# An antibody Fv against a bacterial pRiA4b Orf3-like domain

The target was a bacterial protein containing a plasmid pRiA4b Orf3-like domain, and the sequence used may represent just that domain.

Target sequence: MIWTLKIECEWGRHLEEECIRMIEIEEESTLYDLHLLIQKLVKFDNDHLFEFFRGRHFKNRKPLFSEDAWDFDYEKAIDNYHQMTLNEIYPLPKGLKLFYHFDFGDDWIFKITKSRKKPKSPDKDVEYPQLIESIGPSPQQYPIWEE

The site combined a loop running from F44 to L49, the adjoining strand residue F50, and a largely helical stretch from D73 to Q83. Helical residues Y32, L36 and E67 also contributed.

Starting Fv: VH: DVQLQESGPSLVKPSQTLSLTCSVTGDSLIIIGFSWIRKFPGNRLEYMGYVLNNGNTNYNPSLKSRISITRDTSKNQYYLDLNSVTTEDTATYYCANLLAFYWGQGTLVTVSA VL: DIVLTQSPATLSVTPGNSVSLSCRASQSVGNRLHWYQQKSHESPRLLIKYASRLESGIPSRFSGSGSGTDFTLSINSVETEDFGMYFCQQNDNRPTTFGGGTKLEIK

Here is the predicted structure of the unmutated complex.
Amino acid sequence: MIWTLKIECEWGRHLEEECIRMIEIEEESTLYDLHLLIQKLVKFDNDHLFEFFRGRHFKNRKPLFSEDAWDFDYEKAIDNYHQMTLNEIYPLPKGLKLFYHFDFGDDWIFKITKSRKKPKSPDKDVEYPQLIESIGPSPQQYPIWEE
Amino acid sequence: DVQLQESGPSLVKPSQTLSLTCSVTGDSLIIIGFSWIRKFPGNRLEYMGYVLNNGNTNYNPSLKSRISITRDTSKNQYYLDLNSVTTEDTATYYCANLLAFYWGQGTLVTVSA
Amino acid sequence: DIVLTQSPATLSVTPGNSVSLSCRASQSVGNRLHWYQQKSHESPRLLIKYASRLESGIPSRFSGSGSGTDFTLSINSVETEDFGMYFCQQNDNRPTTFGGGTKLEIK
Repeated sequence: MIWTLKIECEWGRHLEEECIRMIEIEEESTLYDLHLLIQKLVKFDNDHLFEFFRGRHFKNRKPLFSEDAWDFDYEKAIDNYHQMTLNEIYPLPKGLKLFYHFDFGDDWIFKITKSRKKPKSPDKDVEYPQLIESIGPSPQQYPIWEE
Repeated sequence: DVQLQESGPSLVKPSQTLSLTCSVTGDSLIIIGFSWIRKFPGNRLEYMGYVLNNGNTNYNPSLKSRISITRDTSKNQYYLDLNSVTTEDTATYYCANLLAFYWGQGTLVTVSA
Repeated sequence: DIVLTQSPATLSVTPGNSVSLSCRASQSVGNRLHWYQQKSHESPRLLIKYASRLESGIPSRFSGSGSGTDFTLSINSVETEDFGMYFCQQNDNRPTTFGGGTKLEIK
């Protein structure tokens, strides 16, 4: 089934304008697939570490899964993102939202919201995931300070 | 259509440092971390370790004292240094993404006097 | 380290027949067991991830099963392009380890 997700940039060191992307995506898509999609949608270089977390707000982090390992935590998190699918993550516990955090220095944070639209069957002429609405320009990951 | 390409010398003398470069090309350039794997004669595979884009590393304990994996994100290049090599380090060396799902073409390195 | 034991070491088959390749882990790896094909002078190609999930672009005649310690790669109606080396990988416990491989060859 195909879901509609709203992806909106909530924070970023260089965020200047609203950035919202509405997309159609397969419910079996993984969090790793979602990471790659967000990078493409906002035209970032995918050159920093990232994580997914839950929270009521982007400042109230709850881990998506329990981790106690040292530097092992990140490799295992990435491995888990290759397995965790959207239909296993949603619905979230009441009051929690899903967030994507990219670049722990510049703190790009995106909120991901599942639309209440009914899931639909894939259209055979459409390649998914598909961008269906775009509000605002892509943020500048590396602003140009010229010159 | 990410491509990983290993490069470096094909012959290294015992006791020297083996140094290899992995270059990443394609429109999906960035892999969160990068791994090195080697295949010995006789088809035995050994995972050597990884580096994350923030520079953090994890090495196979069997190589910990001899191995260094580094990266230059501005060049999309990742490096393997293996110190104090012996003929037992003769292998085909591959770079791969963090979880080893995508592998480069490999480069044969022979360690011989 | 987790040891992955693959059997048989060599498997001869006439094209059109079906085969099963075994990978046994020295301790449970859950579903974190992956299968690769490597043909002569080529890089390894991922076939199956997480025991049973077919990688995109891989023909449906390939399938994987098992969990814990015992895993199987099945090839229904082997084709001539399927001959080569097959190996399993676990990434449940560090370090990641690989099986010794099974050579699939024409009978």

Binder residues carry H: for the heavy chain or L: for the light chain and are numbered sequentially along each. Target residues have no prefix. All structures were computed, and every effect on binding was a judgment from those models rather than a measurement.

## Loops around the combining site

The first candidate paired L:R32→E in CDR-L1 with L:R94→G in CDR-L3. In silico, its affinity declined relative to the starting design, which remained the running best. Neither could be placed reliably on the target, so contacts offered no explanation, though the edits did remove positive charge from a binder facing an acidic protein.

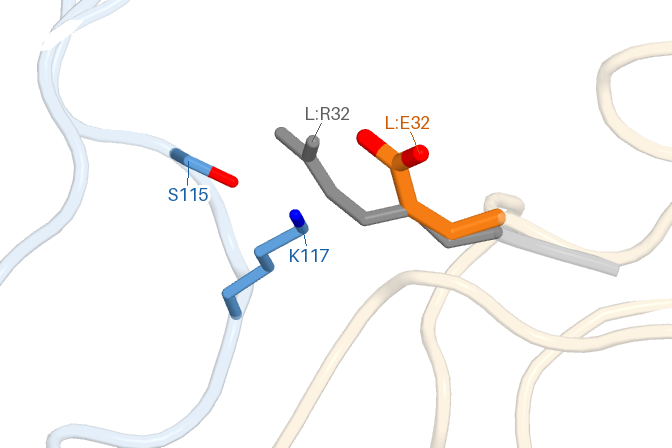
L:R32→E near target S115 and K117, with the old binder laid onto the new pose, the old side chain gray, the new one orange and target residues blue. In every panel, a dashed line is a polar contact in that particular model; some don't hold up in repeat predictions, and the text doesn't count them.

The next candidate combined H:I30→Y in CDR-H1 with L:Y50→S in CDR-L2, and was predicted to perform worse than the running best. It added an aromatic ring to one loop and took one from another, but its binding mode stayed uncertain.

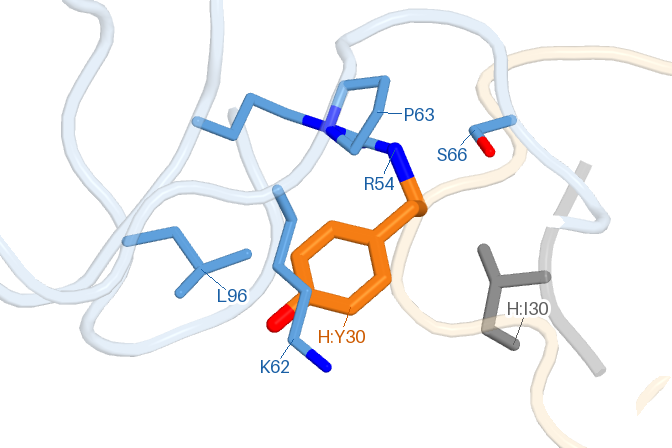
H:I30→Y near target R54, K62, P63, S66 and L96, with the old binder laid onto the new pose.

With H:Y50→W in CDR-H2 and L:Y50→F, the modelled interaction lost strength against the running best. Both edits kept an aromatic side chain while giving up a hydroxyl. Again there was no dependable pose to interpret.

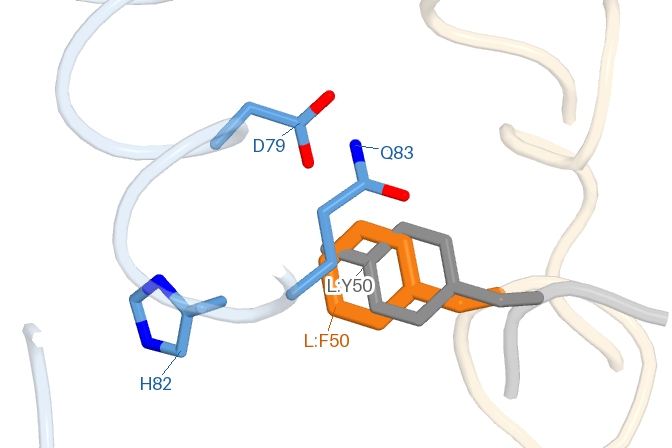
L:Y50→F with target D79, H82 and Q83.

In the candidate carrying L:Y50→P and L:R94→N, the predicted bond with the target was weaker than in the running best. Proline restricts the backbone and asparagine lacks arginine's charge, but the unresolved pose left the cause open. The starting design stayed in place.

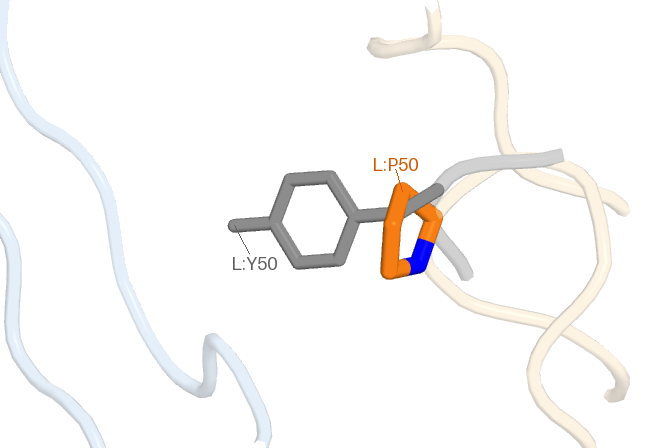
L:Y50→P, with the old binder laid onto the new pose and no target residue close enough to draw.

## The D47 loop and the D73–Q83 stretch

The candidate with H:N53→Q in CDR-H2 and L:T96→R in CDR-L3 was computed to bind far more tightly than the running best. A well-defined pose appeared. H:Q53 hydrogen-bonded to the backbone of D47 and lay against D47 and L49, while L:R96 formed a salt bridge with E75. The longer side chains plausibly anchored the Fv on both parts of the site, although their shares could not be separated. Both edits were carried forward.

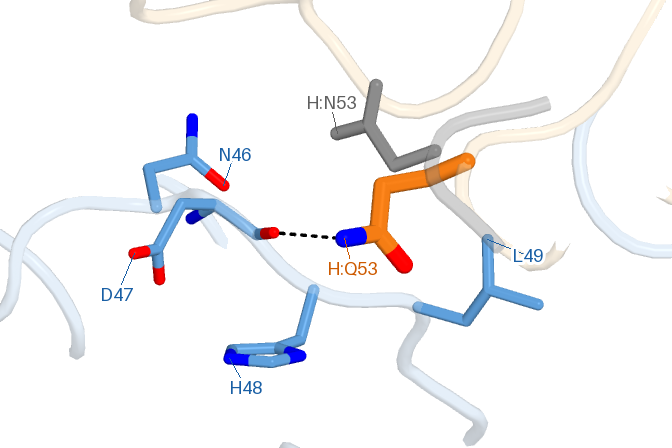
H:N53→Q with target N46, D47, H48 and L49.

For L:D92→R with L:R94→F, both in CDR-L3, predicted affinity fell far below that of the running best. The backbone of L:D92 had hydrogen-bonded to K76, and L:R94 had formed salt bridges with D73 and E75. After the edits, the pose became unreliable. Placing a positive charge near K76 while removing the partner of those carboxylates probably spoiled the local charge match.

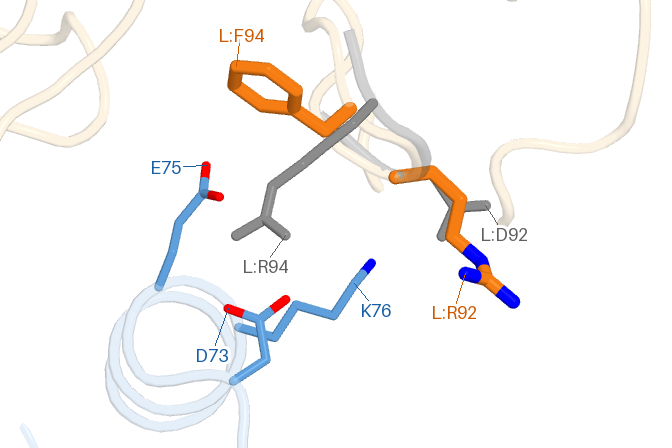
L:D92→R and L:R94→F with target D73, E75 and K76, the variant laid onto the earlier design's pose.

The candidate combining H:I31→D in CDR-H1 with L:Y50→L performed far worse than the running best in the models. H:I31 had rested against D47. L:Y50 had hydrogen-bonded to the side chain and backbone of D79 and pressed against D79, H82 and Q83. No credible pose remained. The new aspartate may have repelled D47, and leucine could not replace the tyrosine's hydrogen bonds.

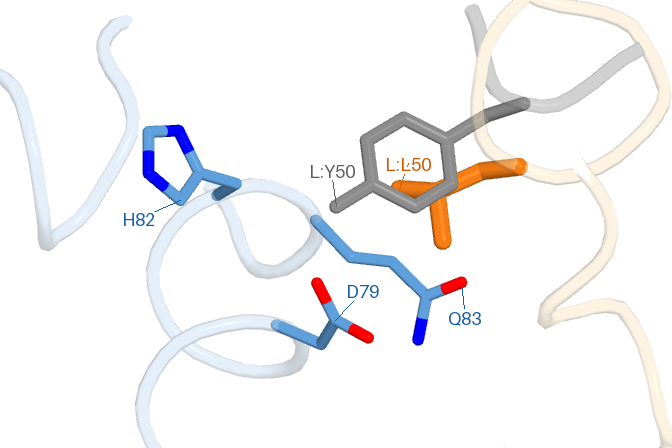
L:Y50→L with target D79, H82 and Q83.

With H:F101→K in CDR-H3 and L:Y50→F, the predicted interaction lost a great deal of strength, and the running best was retained. H:F101 had lain against H82, which L:Y50 also touched. The candidate had no settled pose. Losing the ring at H82, the hydroxyl that served D79, or both could have been responsible.

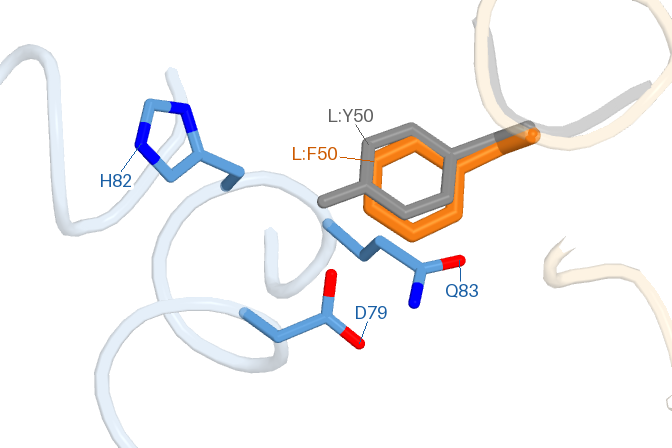
L:Y50→F with target D79, H82 and Q83, the variant laid onto the earlier design's pose.

## CDR-H1 and CDR-H2 along the D45–F50 segment

In the candidate with H:L29→K and H:Q53→I, the modelled bond with the target was stronger than in the running best. H:L29 had only grazed N46, whereas the lysine lay against D45, formed a salt bridge with it and hydrogen-bonded to N46 through its own backbone. H:I53 gave up glutamine's hydrogen bond and its contact with L49, settling against D47 and H48.

Nearby, H:I30 gained a backbone hydrogen bond to Y32 and contact with L36, and H:I32 reached L49. L:R53 lost its hydrogen bond to the H82 backbone. A closer fit of CDR-H1 seemed to outweigh the losses, and this candidate became the running best.

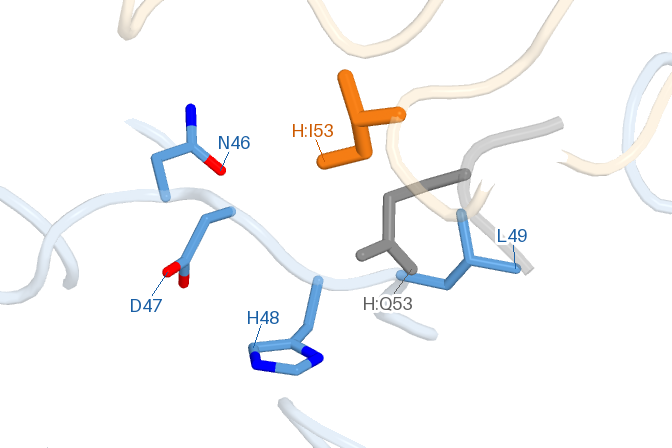
H:Q53→I with target N46, D47, H48 and L49.

The candidate with H:I32→K and H:I53→D was expected to bind less tightly than the running best. H:I32 had nestled against L49 and F50. The lysine kept L49 but left F50, instead contacting N46 and H48 and hydrogen-bonding to both. H:D53 made no lasting contact where isoleucine had covered D47 and H48. H:L52 also lost L49, while H:L98 gained E75. The new hydrogen bonds apparently did not repay the lost nonpolar packing, and aspartate was a poor charge match for D47.

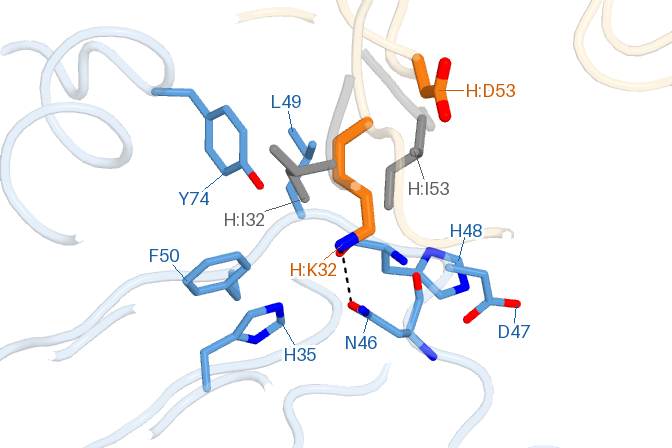
H:I32→K and H:I53→D with target H35, N46, D47, H48, L49, F50 and Y74.

## The E75–Q83 helix and its neighbours

For H:N54→E in CDR-H2 with L:N91→R in CDR-L3, computed affinity was on par with the running best, so neither edit was adopted here. H:N54 had touched L49. The glutamate lay against H48 and L49 and hydrogen-bonded to H48 and the L49 backbone, but came close to the like charge of D103. L:N91 had just brushed E75 and D79, whereas the arginine formed a salt bridge with E75.

L:R94 lost its own bridge to E75, while L:R96 gained one to D73, H:I32 reached Y74 and H:L98 reached E75. Repulsion and the exchange of partners may have cancelled the gains.

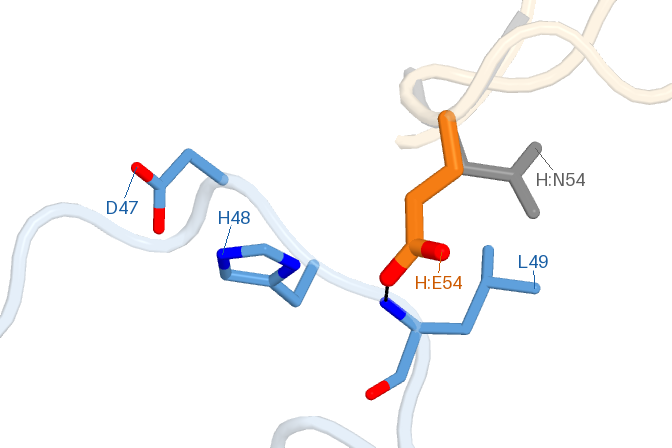
H:N54→E with target D47, H48 and L49.

The candidate carrying H:L98→S and H:F101→D, both in CDR-H3, was predicted to perform far worse than the running best. The leucine had covered I78 and the phenylalanine H82. With small polar residues in their place, the pose was no longer trustworthy, which suggested that this face of the helix needed nonpolar bulk.

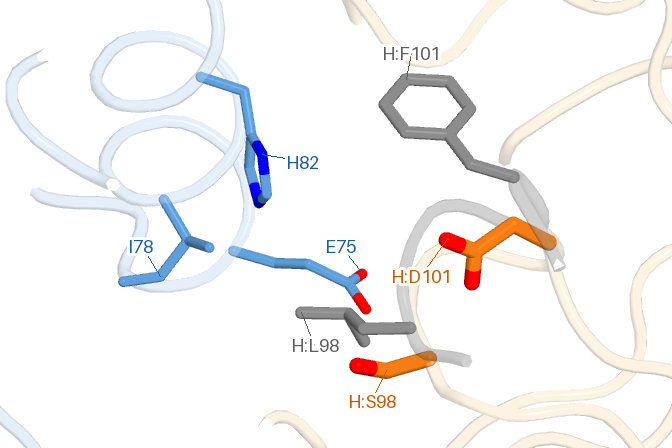
H:L98→S and H:F101→D with target E75, I78 and H82.

With L:Y50→N and L:N91→R, the modelled interaction gained strength over the running best, and both edits were kept. L:N50 retained a hydrogen bond to the D79 side chain and contact with Q83, but gave up the tyrosine's bond to the D79 backbone and its packing against D79 and H82. L:R91 again turned a glancing contact into a salt bridge with E75, as L:R94 lost its bridge there. H:I32 gained Y74, and H:L98 and H:L99 gained E75.

Unlike leucine or phenylalanine, asparagine could still donate a hydrogen bond to D79, and its small size may have let the helix sit closer. Neither edit was tested alone, so the gain belonged to the pair.

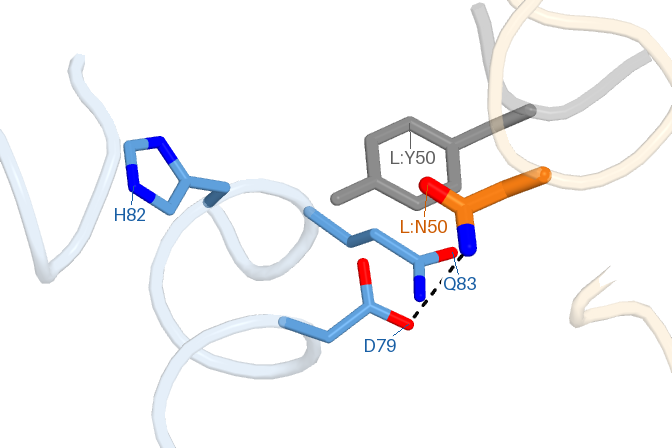
L:Y50→N with target D79, H82 and Q83.

In the candidate with H:F101→G and L:R53→I in CDR-L2, the predicted bond with the target was far weaker than in the running best. Glycine lost the phenylalanine's contact with H82. L:R53 had lain against Q83, whereas isoleucine only skimmed H82.

The effects spread across the interface. H:S35 and H:Y47 gained hydrogen bonds to E75, and H:I32 traded F50 for H48, while the backbones of H:K29 and H:I30 lost their bonds to N46 and Y32. Removing support at H82 and Q83 probably let the Fv shift. The edits were discarded.

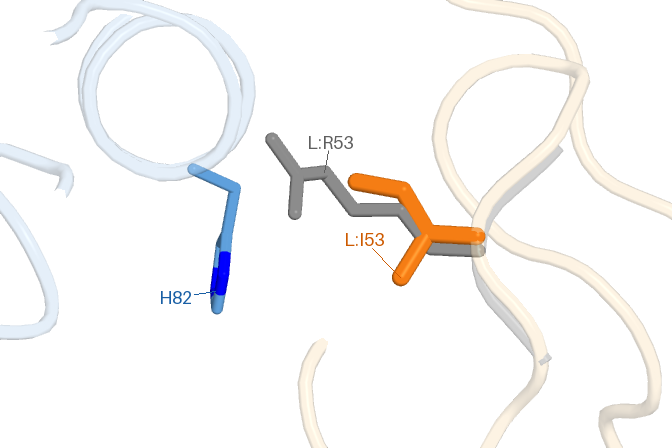
L:R53→I near target H82, with the old binder laid onto the new pose.

## The whole interface

The best design overall carried H:L29→K, H:N53→I (by way of glutamine), L:Y50→N, L:N91→R and L:T96→R. It had a confidently modelled interface and was predicted to bind far better than the start.

Final Fv: VH: DVQLQESGPSLVKPSQTLSLTCSVTGDSKIIIGFSWIRKFPGNRLEYMGYVLINGNTNYNPSLKSRISITRDTSKNQYYLDLNSVTTEDTATYYCANLLAFYWGQGTLVTVSA VL: DIVLTQSPATLSVTPGNSVSLSCRASQSVGNRLHWYQQKSHESPRLLIKNASRLESGIPSRFSGSGSGTDFTLSINSVETEDFGMYFCQQRDNRPRTFGGGTKLEIK

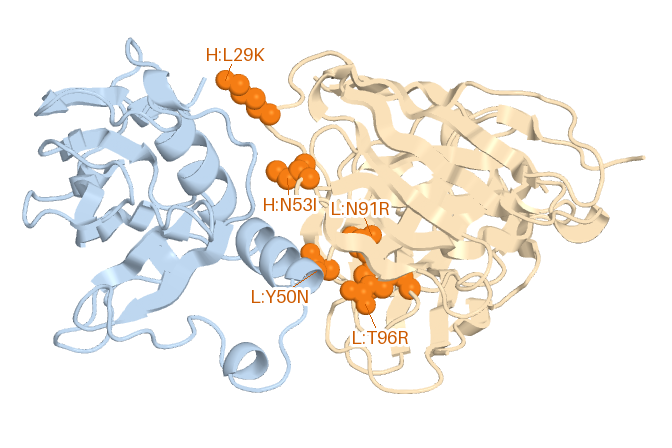
The final complex, with the target pale blue, the binder pale orange and side chains that differ from the start as orange spheres.

## What the target wanted

The predictions favored arginines in the light chain facing the target's acidic residues: L:R91 at E75, L:R94 at D73, L:R96 at both, and L:R32 at E67 and D79. L:D92 supplied the opposite charge for K76. Farther along the helix, they favored a small hydrogen-bond donor at L:N50 for D79, with L:N31 and L:R53 meeting Q83.

From the heavy chain, they mostly favored nonpolar side chains. H:I32 and H:L52 covered the patch around L49 and Y74, H:I53 lay on D47 and H48, H:L98 and H:L99 covered I78, and H:F101 rested on H82. H:K29 and H:I30 held the edge through backbone hydrogen bonds to N46 and Y32. The lysine's salt bridge to D45 was absent from the final model, so its charge was of less certain value.

The models argued against aspartates facing D47, a positive charge facing K76, a side chain at L:50 unable to hydrogen-bond, and charged or small replacements for H:I32, H:L98 or H:F101. Every candidate changed two positions at once, so these preferences were inferences from paired edits.